The target is D,D-heptose 1,7-bisphosphate phosphatase from Alphaproteobacteria. The site is a mostly helical patch of its surface, rich in alanine and bordered by charged side chains and loops.

Target sequence: MPLFLLDRDGVVVVNRKDNIKTPAGLQLIPGAAEAIARLNGAGFDVAVCTNQPEVARGAMSADELDVVHEALTAMLAAKGARIGRILCCTCYRKSPRMKPAAGMLREALANYGARAADTPFVGDQLADLKAAFHAGCPRVLVRTGLGRKALEQGLPQYLEPVAVHDDLAAAVDAHLGNPGGRGDIPSAP

Starting binder, a 64-residue minibinder: MMRIREYLEMDRKLAGLAERYRRKAEANPGTEAERISREALAIVREGLRKSQEFREAERERRAR

A model of the two together, with the target as the first chain:
């Protein structure tokens, strides 16, 4: 099945300065669940790749993170959306799994039997784009979360092309509306 | 929209989570663990209810 890879914070759920430590901290970004449901209806698997260094820092336990992700899965199901694997890097520093490294993306590609070149990764930060680049995935940046800030700071030229959209819903609309011509409508702030 | 089989798999997962959170809440009365478990339980039960509704709607569509 075709695969879509998503960052969690700033793409699916609203970023929190104090991090999301319990289910109460989860707030879906408007349109995100509907976009995932549209991908599911189009035959896509959807997986999440997220850095969660707060676990290594002792700010939350691995079990607490599991509760948050189980609640997220249920919140999405309540809107008719299904996600598969949620791959987490809980390491403190420098890990082959931690974005901007590509380890989580490569693991997801292998688990789903998906080709990197056919599998977009949607993120809101420079580290997401670098992880996608190193994995060989098309790079998609959303303006939600920290995406506007990433654009203002400038994107390294070697990451081009980068598809830029206002939010996950817009990114999914573009992909499903024009899957073969996606690179001919680059978005720039 | 998910296929019927995918809804059934989601239903089983959510039902298992609901039972786990229910038991955890009952085992920890008056604690922060109870509060968080009941919070998760409410979310999981709503997800299960909606997933079952989606499945039933799809079943009716196919029976036409």
């Amino acid at each position: 099945m075709p695969l879509f890879l998503l960052d969690r914070d700033g793409v699916v759920v609203v970023n929190r300065k104090d991090n999301i430590k319990t289910p109460a901290g989860l707030q879906l970004i408007p349109g995100a669940a509907e976009a995932i449901a549209r991908l599911n209806g189009a035959g896509f698997d959807v997986a999440v790749c997220t850095n969660q260094p707060e676990v290594a820092r002792g700010a939350m336990s691995a079990d607490e993170l599991d509760v948050v992700h189980e609640a997220l899965t249920a919140m999405l199901a309540a809107k008719g959306a299904r996600i598969g694997r949620i791959l987490c890097c809980t390491c403190y520093r420098k890990s082959p799994r931690m974005k901007p490294a590509a380890g989580m993306l490569r693991e997801a590609l292998a688990n789903y039997g998906a080709r990197a070149a056919d599998t977009p990764f949607v993120g809101d930060q420079l580290a997401d784009l670098k992880a996608a680049f190193h994995a060989g995935c098309p790079r998609v940046l959303v303006r939600t979360g920290l995406g506007r800030k990433a654009l203002e700071q400038g994107l390294p030229q070697y990451l081009e092309p980068v598809a830029v959209h206002d939010d996950l819903a817009a990114a999914v609309d573009a992909h499903l509306g024009n899957p073969g011509g996606r690179g001919d409508i680059p978005s720039a702030p | 929209m998910m296929r019927i089989r995918e809804y059934l798999e989601m239903d089983r997962k959510l039902a298992g989570l609901a039972e786990r959170y229910r038991r955890k809440a009952e085992a920890n009365p008056g604690t922060e663990a109870e509060r968080i478990s009941r919070e998760a339980l409410a979310i999981v039960r709503e997800g299960l209810r909606k997933s079952q509704e989606f499945r039933e709607a799809e079943r009716e569509r196919r029976a036409r």

All structures and changes in binding here come from computational prediction, and none is measured in the lab.

The binder lays two helices against the target. From helix 1, Met10, Leu14 and Leu17 rest on the target's Thr73, Ala77, Ala74 and Glu70, while Arg20 and Tyr21 make polar contacts with Glu70. From helix 2, Ile43, Val44, Lys50 and Phe54 cover the target's stretch from Ala71 to Gly80, and Ile36 and Glu39 reach its Thr22, Pro23 and Ala24. Every replacement is in the binder, and each mutant is compared with its parent, the best design so far.

## Mutant 1

Glu46Ala + Gly47Asp ranks far worse, and the model finds no reliable pose. In the parent, Glu46 only grazes the target's Ala78, and Gly47 lies lightly against Ala74, Ala77 and Ala78. An aspartate here would push a charge toward methyl groups that cannot pair with it. That is a plausible cause, though the Glu46 replacement may contribute.

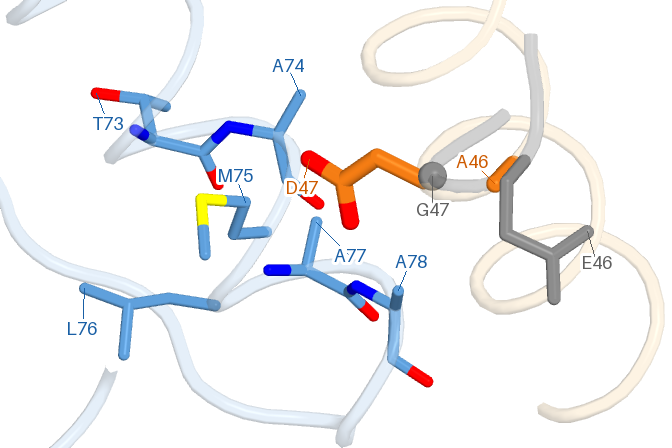
Gly47Asp + Glu46Ala laid onto the parent's pose beside target residues Thr73 to Ala78, with old side chains gray, new ones orange and target residues blue. Only one of the repeated predictions is pictured each time, with dashes for its possible hydrogen bonds; a bond that most other predictions lack is treated as absent in the text.

## Mutant 2

Gly47Phe + Lys50Gln is computed to be strongly unfavorable. No dependable complex emerges. Phenylalanine suits the target's alanines chemically, but its ring probably needs more room than glycine leaves. Glutamine also shortens the side chain that lay on the target's Ala78 and removes its charge.

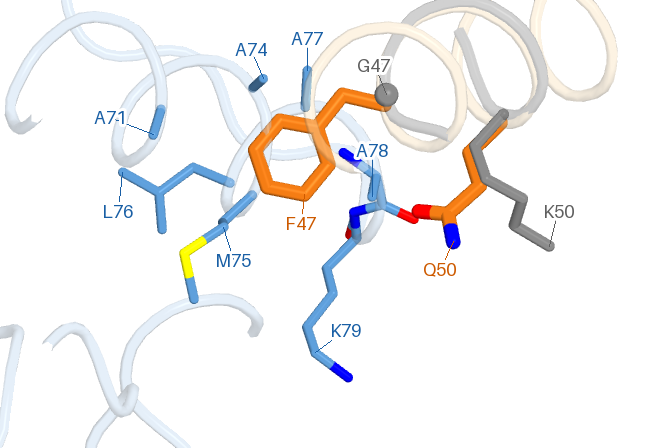
Gly47Phe + Lys50Gln overlaid on the parent's pose, with target residues Ala71 and Ala74 to Lys79.

## Mutant 3

With Leu17Tyr + Gly47Ala, computed binding goes down sharply, and the binder's placement becomes uncertain. The parent's Leu17 leans on the target's Glu70, where a tyrosine ring may be too bulky. Alanine adds just a methyl group at position 47, but even that could matter where helices sit close together.

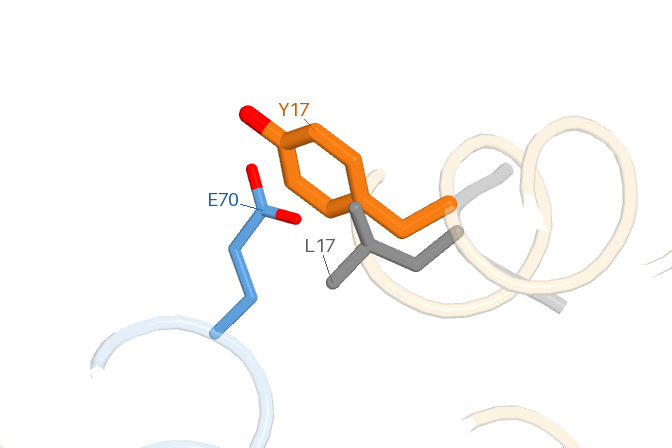
Leu17Tyr superimposed on the parent's pose, next to the target's Glu70.

## Mutant 4

Lys13Trp + Tyr21Trp makes the modelled interaction much weaker. Lys13 only brushed the target's Thr73, whereas Trp13 covers Thr73, Ala74 and Ala77. Trp21 keeps the hydrogen bond to the target's Glu70, but lies on Glu70 and Ala71 instead of Val67.

Elsewhere the binder's Met2 and Ile36 gain contacts, while Glu39 loses its packing on the target's Ala24 and Ile43 leaves Ala71. The large rings may be unseating helix 2, so the added contact need not mean a better fit.

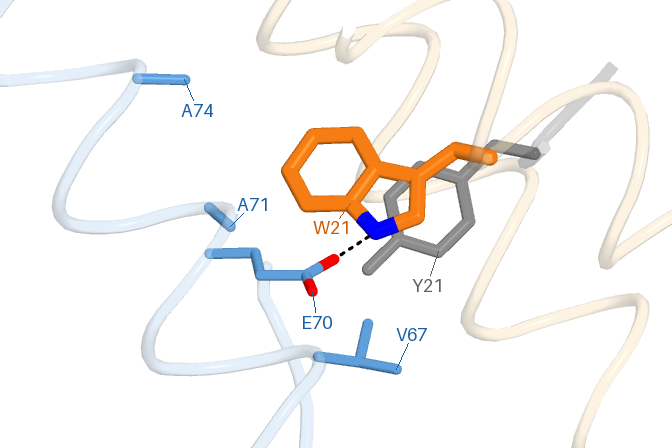
Tyr21Trp with the target's Val67, Glu70, Ala71 and Ala74.

## Mutant 5

Glu6Tyr + Phe54Trp ranks well below the parent. Tyr6 still touches the target's Arg82, but a neutral ring cannot keep the salt bridge that glutamate made. Trp54 stays on the target's Lys79 and Gly80 and loses Ala78. Either the missing charge pair or the poorer seating of the larger ring could explain the drop.

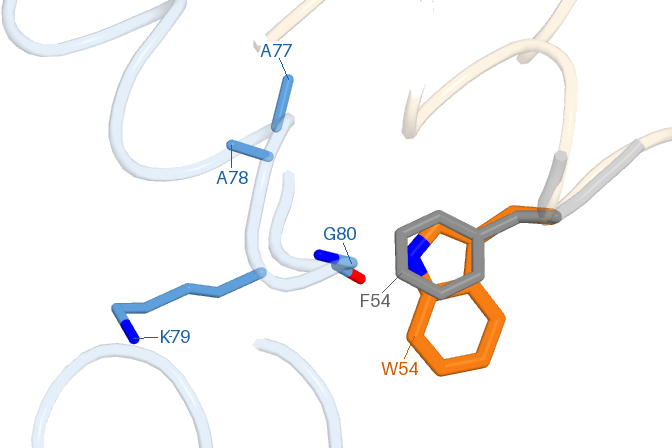
Phe54Trp beside the target's Ala77, Ala78, Lys79 and Gly80.

## Mutant 6

Ile43Trp + Gly47Leu is computed to be highly unfavorable, with no trustworthy pose. In the parent, Ile43 fits against the target's Ala71, Ala74 and Met75, and Gly47 follows one turn later on the same face. Both replacements are hydrophobic, but their combined bulk probably holds the helices apart.

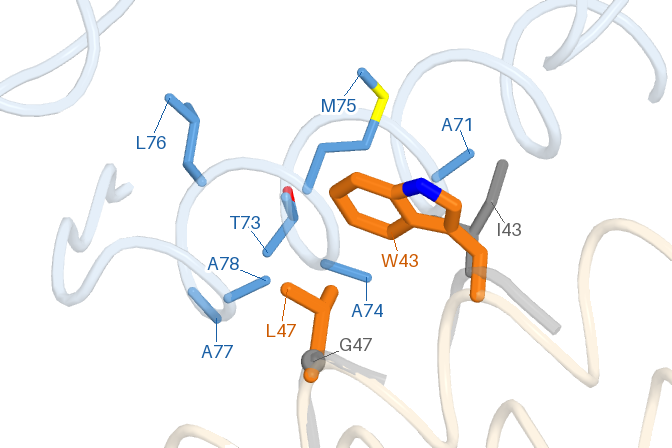
Ile43Trp + Gly47Leu placed on the parent's pose, with target residues Ala71 and Thr73 to Ala78.

## Mutant 7

For Lys13Asn + Glu39Thr, computed binding falls steeply, and the model cannot place the binder with confidence. Lys13 had little contact to lose. Glu39, however, rested on the target's Pro23 and Ala24 and hydrogen-bonded to the Ala24 backbone. Threonine may be too short to do this, and both new residues are less inclined to form helices.

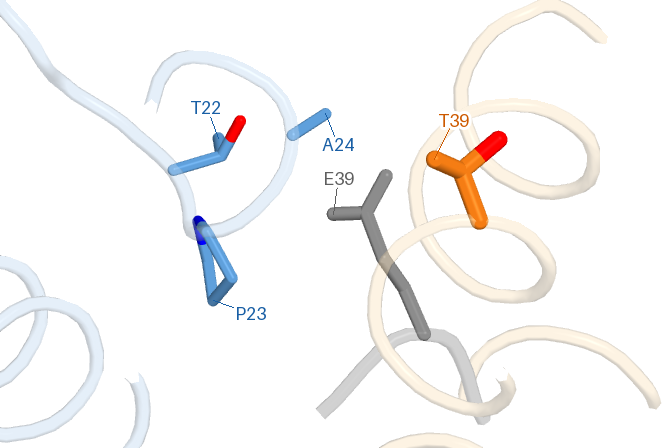
Glu39Thr near the target's Thr22, Pro23 and Ala24.

## Mutant 8

Glu39Gln + Lys50Glu ranks far worse, again without a credible pose. Glutamine has the reach of Glu39, but as a neutral group it should accept a hydrogen bond from the target's Ala24 backbone less strongly. Glu50 brings negative charge near Ala78, at the end of a target helix where exposed carbonyls tend to favor positive partners. The two effects cannot be separated here.

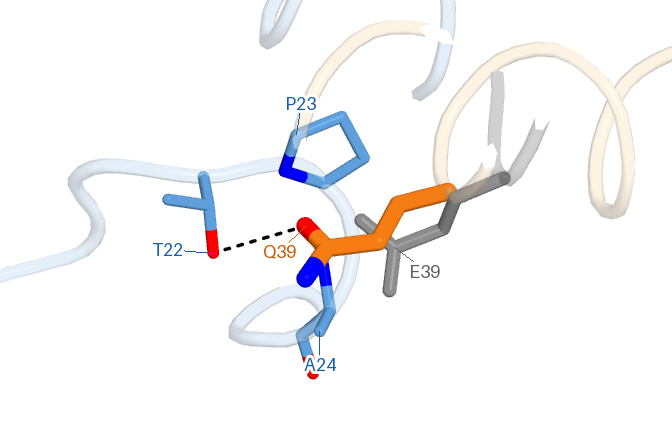
Glu39Gln alongside the target's Thr22, Pro23 and Ala24.

## Mutant 9

With Leu14Glu + Val44Leu, the modelled interaction gets much weaker and no pose is convincing. The parent's Leu14 and Val44 converge on the target's Ala74 from different helices. Glutamate puts a charge into this nonpolar junction, and the longer leucine may crowd it.

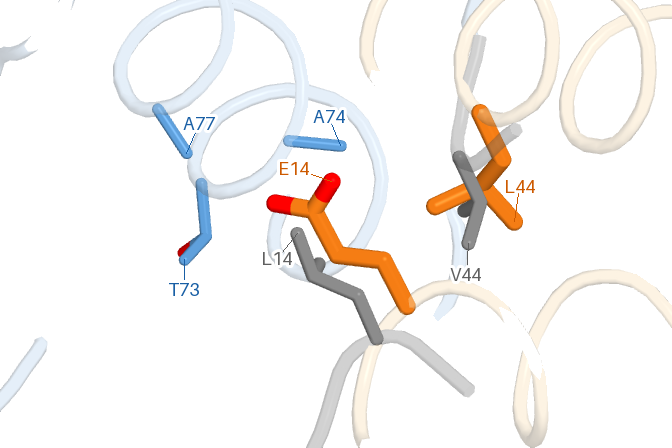
Leu14Glu + Val44Leu with the target's Thr73, Ala74 and Ala77.

## Mutant 10

Ile36Met + Ser51Ala sends computed binding far down. Met36 keeps isoleucine's contact with the target's Thr22 and extends to Pro23, Glu64 and Val67. Ala51 gives up serine's faint contact with the target's Ala77, and the binder's Phe54 slips off Lys79. These small losses do not readily explain so large a drop.

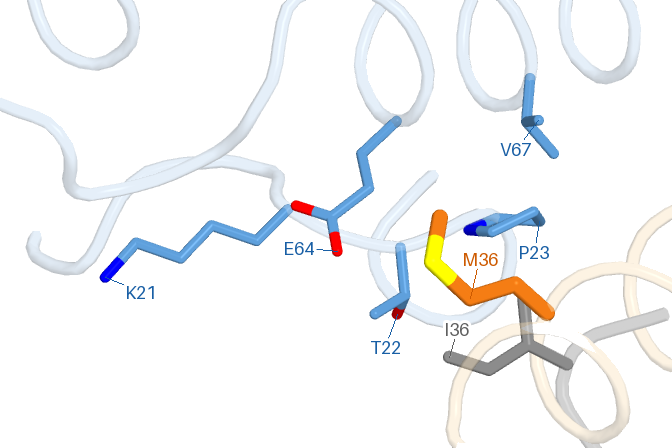
Ile36Met among the target's Lys21, Thr22, Pro23, Glu64 and Val67.

## Mutant 11

Lys24Arg + Ala33Arg ranks better. Neither original residue had a lasting contact with the target, and now each arginine forms a salt bridge with its Asp63, one from each binder helix. Arginine's reach and broad charged tip suit an exposed carboxylate. This likely outweighs Glu39's lost packing on the target's Ala24, though the share of each arginine is unknown. Both are carried forward in the new parent.

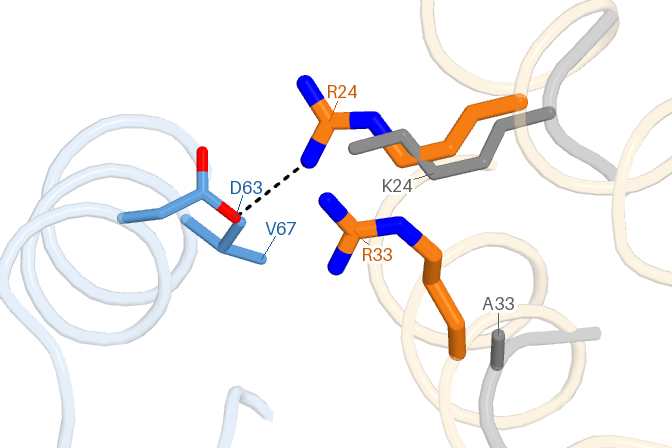
Lys24Arg + Ala33Arg with the target's Asp63 and Val67.

## Mutant 12

Arg24Gln + Gly47Ala is computed to be very unfavorable. Gln24 loses the salt bridge to the target's Asp63. Ala47 presses on the target's Ala74 and Ala78, which glycine only skimmed, while the binder's Met10 leaves Thr73 and Val44 leaves Ala74. Ile36 and Glu39 gain contacts around the target's Thr22 to Ala24.

The methyl group can thus be accommodated, but it may tilt the binder. The lost charge could also account for the result.

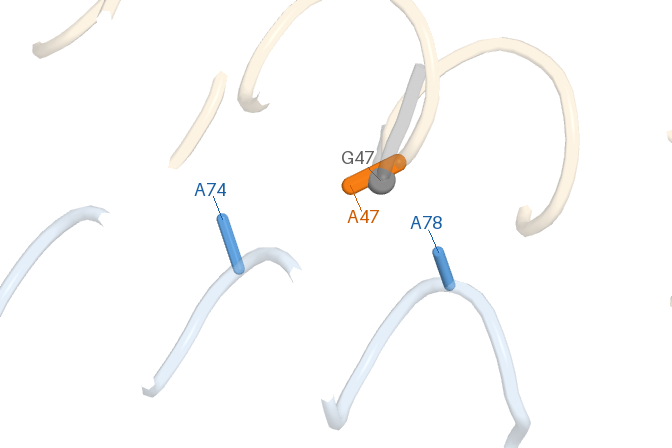
Gly47Ala next to the target's Ala74 and Ala78.

## Mutant 13

Glu39Trp + Gly47Ala ranks far below the parent and yields no reliable complex. Tryptophan has no carboxylate to take over Glu39's hydrogen bond to the target's Ala24 backbone, and it adds bulk by Pro23. The methyl group at position 47 may compound the problem.

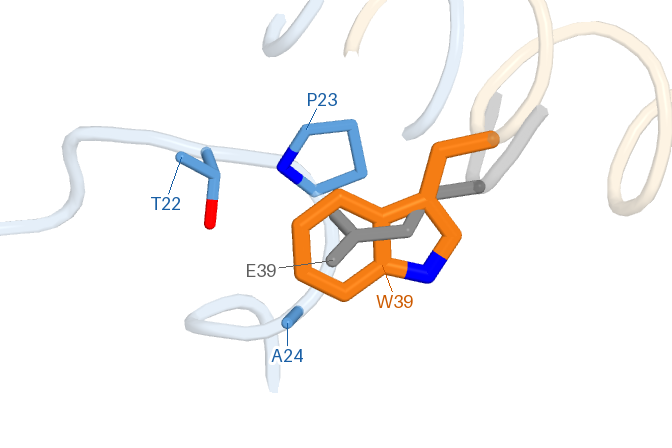
Glu39Trp by the target's Thr22, Pro23 and Ala24.

## Mutant 14

Met1Phe + Leu14Phe weakens the modelled interaction greatly. Position 1 has no stable target contact before or after. Phe14 loses leucine's hold on the target's Ala74, the binder shifts, and its Met10 and Val44 come away from Thr73 and Ala74 respectively. Since glutamate here also belonged to a much weaker mutant, position 14 may need both the shape and the nonpolar character of leucine.

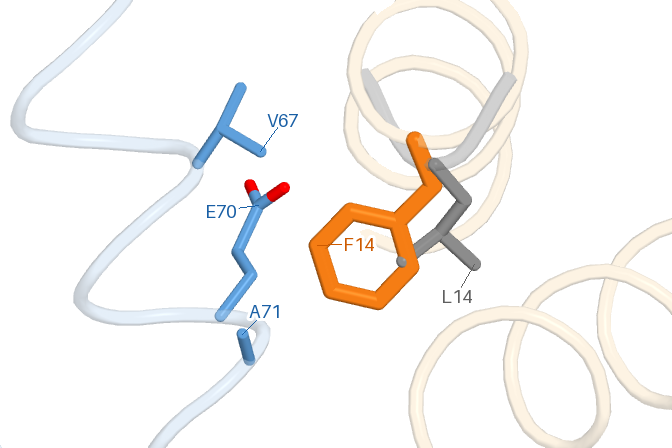
Leu14Phe, with the old binder laid onto the new pose, near the target's Val67, Glu70 and Ala71.

## Mutant 15

With Asp11Glu + Arg20Lys, computed binding goes up. Lys20 preserves the salt bridge that arginine made with the target's Glu70, and position 11 remains out of steady contact. The binder's Ile43 loses a contact with the target's Pro23. The contacts do not explain the gain, though glutamate's greater helix preference may steady helix 1. Both replacements join the parent.

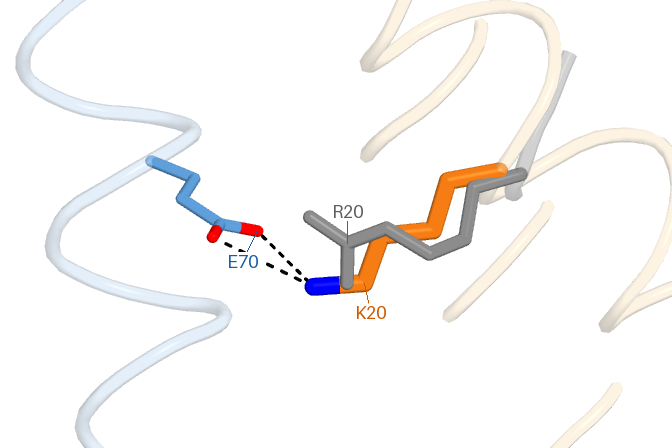
Arg20Lys beside the target's Glu70.

## Mutant 16

Lys20Pro + Lys50Asp is computed to be strongly unfavorable, leaving the pose unresolved. Proline cannot pair with the target's Glu70 and is likely to kink helix 1. Aspartate is short and negative where lysine lay along the target's Ala78. Either replacement could be enough.

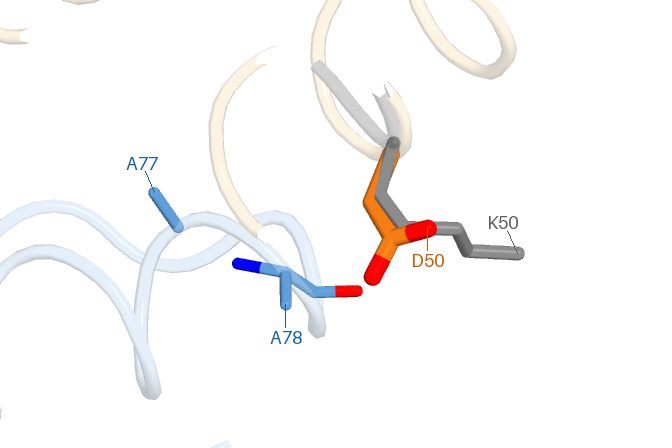
Lys50Asp mapped onto the parent's pose, with the target's Ala77 and Ala78.

## Mutant 17

Leu17Ile + Glu39Arg ranks worse. Ile17 still rests on the target's Glu70, and the binder's Tyr21 now packs there too. Arg39 touches the target's Ala24 but loses Pro23 and the backbone hydrogen bond, while the binder's Ile43 comes off Ala74 and Met75. Arginine is a hydrogen-bond donor, so it plausibly cannot replace glutamate as an anchor for helix 2.

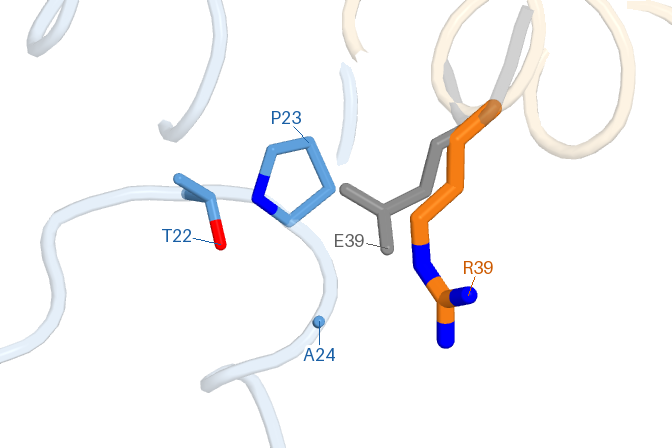
Glu39Arg with the target's Thr22, Pro23 and Ala24.

## What the target wants

The best design is mutant 15, carrying Asp11Glu + Arg20Lys + Lys24Arg + Ala33Arg. It ranks far better than the start, and its interface is predicted with confidence.

Final sequence: MMRIREYLEMERKLAGLAEKYRRRAEANPGTERERISREALAIVREGLRKSQEFREAERERRAR

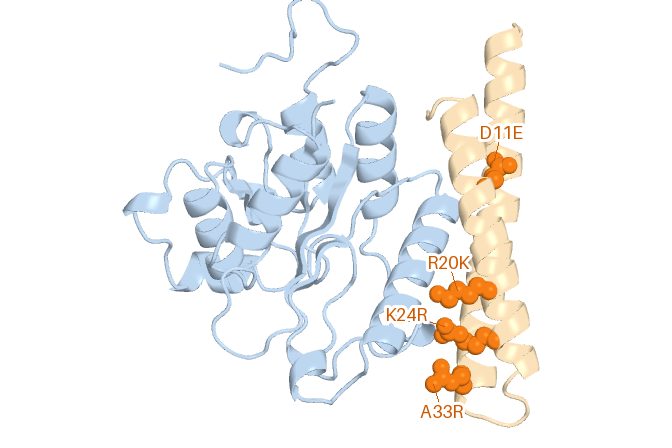
The whole final complex, with the target pale blue, the binder pale orange and side chains that differ from the start as orange spheres.

Because replacements come in pairs, the preference at any single position is an inference. In the center, the predictions favor modest nonpolar side chains over the target's alanines and Met75: binder Met10, Leu14, Ile43 and Val44. They also favor glycine at position 47, since every mutant that replaces it ranks far worse. Leu17 and Tyr21 cover the target's Glu70 and Val67, Ile36 meets Thr22, and Lys50 and Phe54 cover the helix end around Ala78.

Around the rim, the predictions favor matched charges and hydrogen bonds. Binder Arg24 and Arg33 pair with the target's Asp63, Lys20 and Tyr21 with Glu70, Glu6 with Arg82, and Glu39 with the Ala24 backbone. They disfavor larger aromatic rings in the interface, charges against the alanine patch, acidic residues at position 50, proline within a helix, and the loss of these polar partners.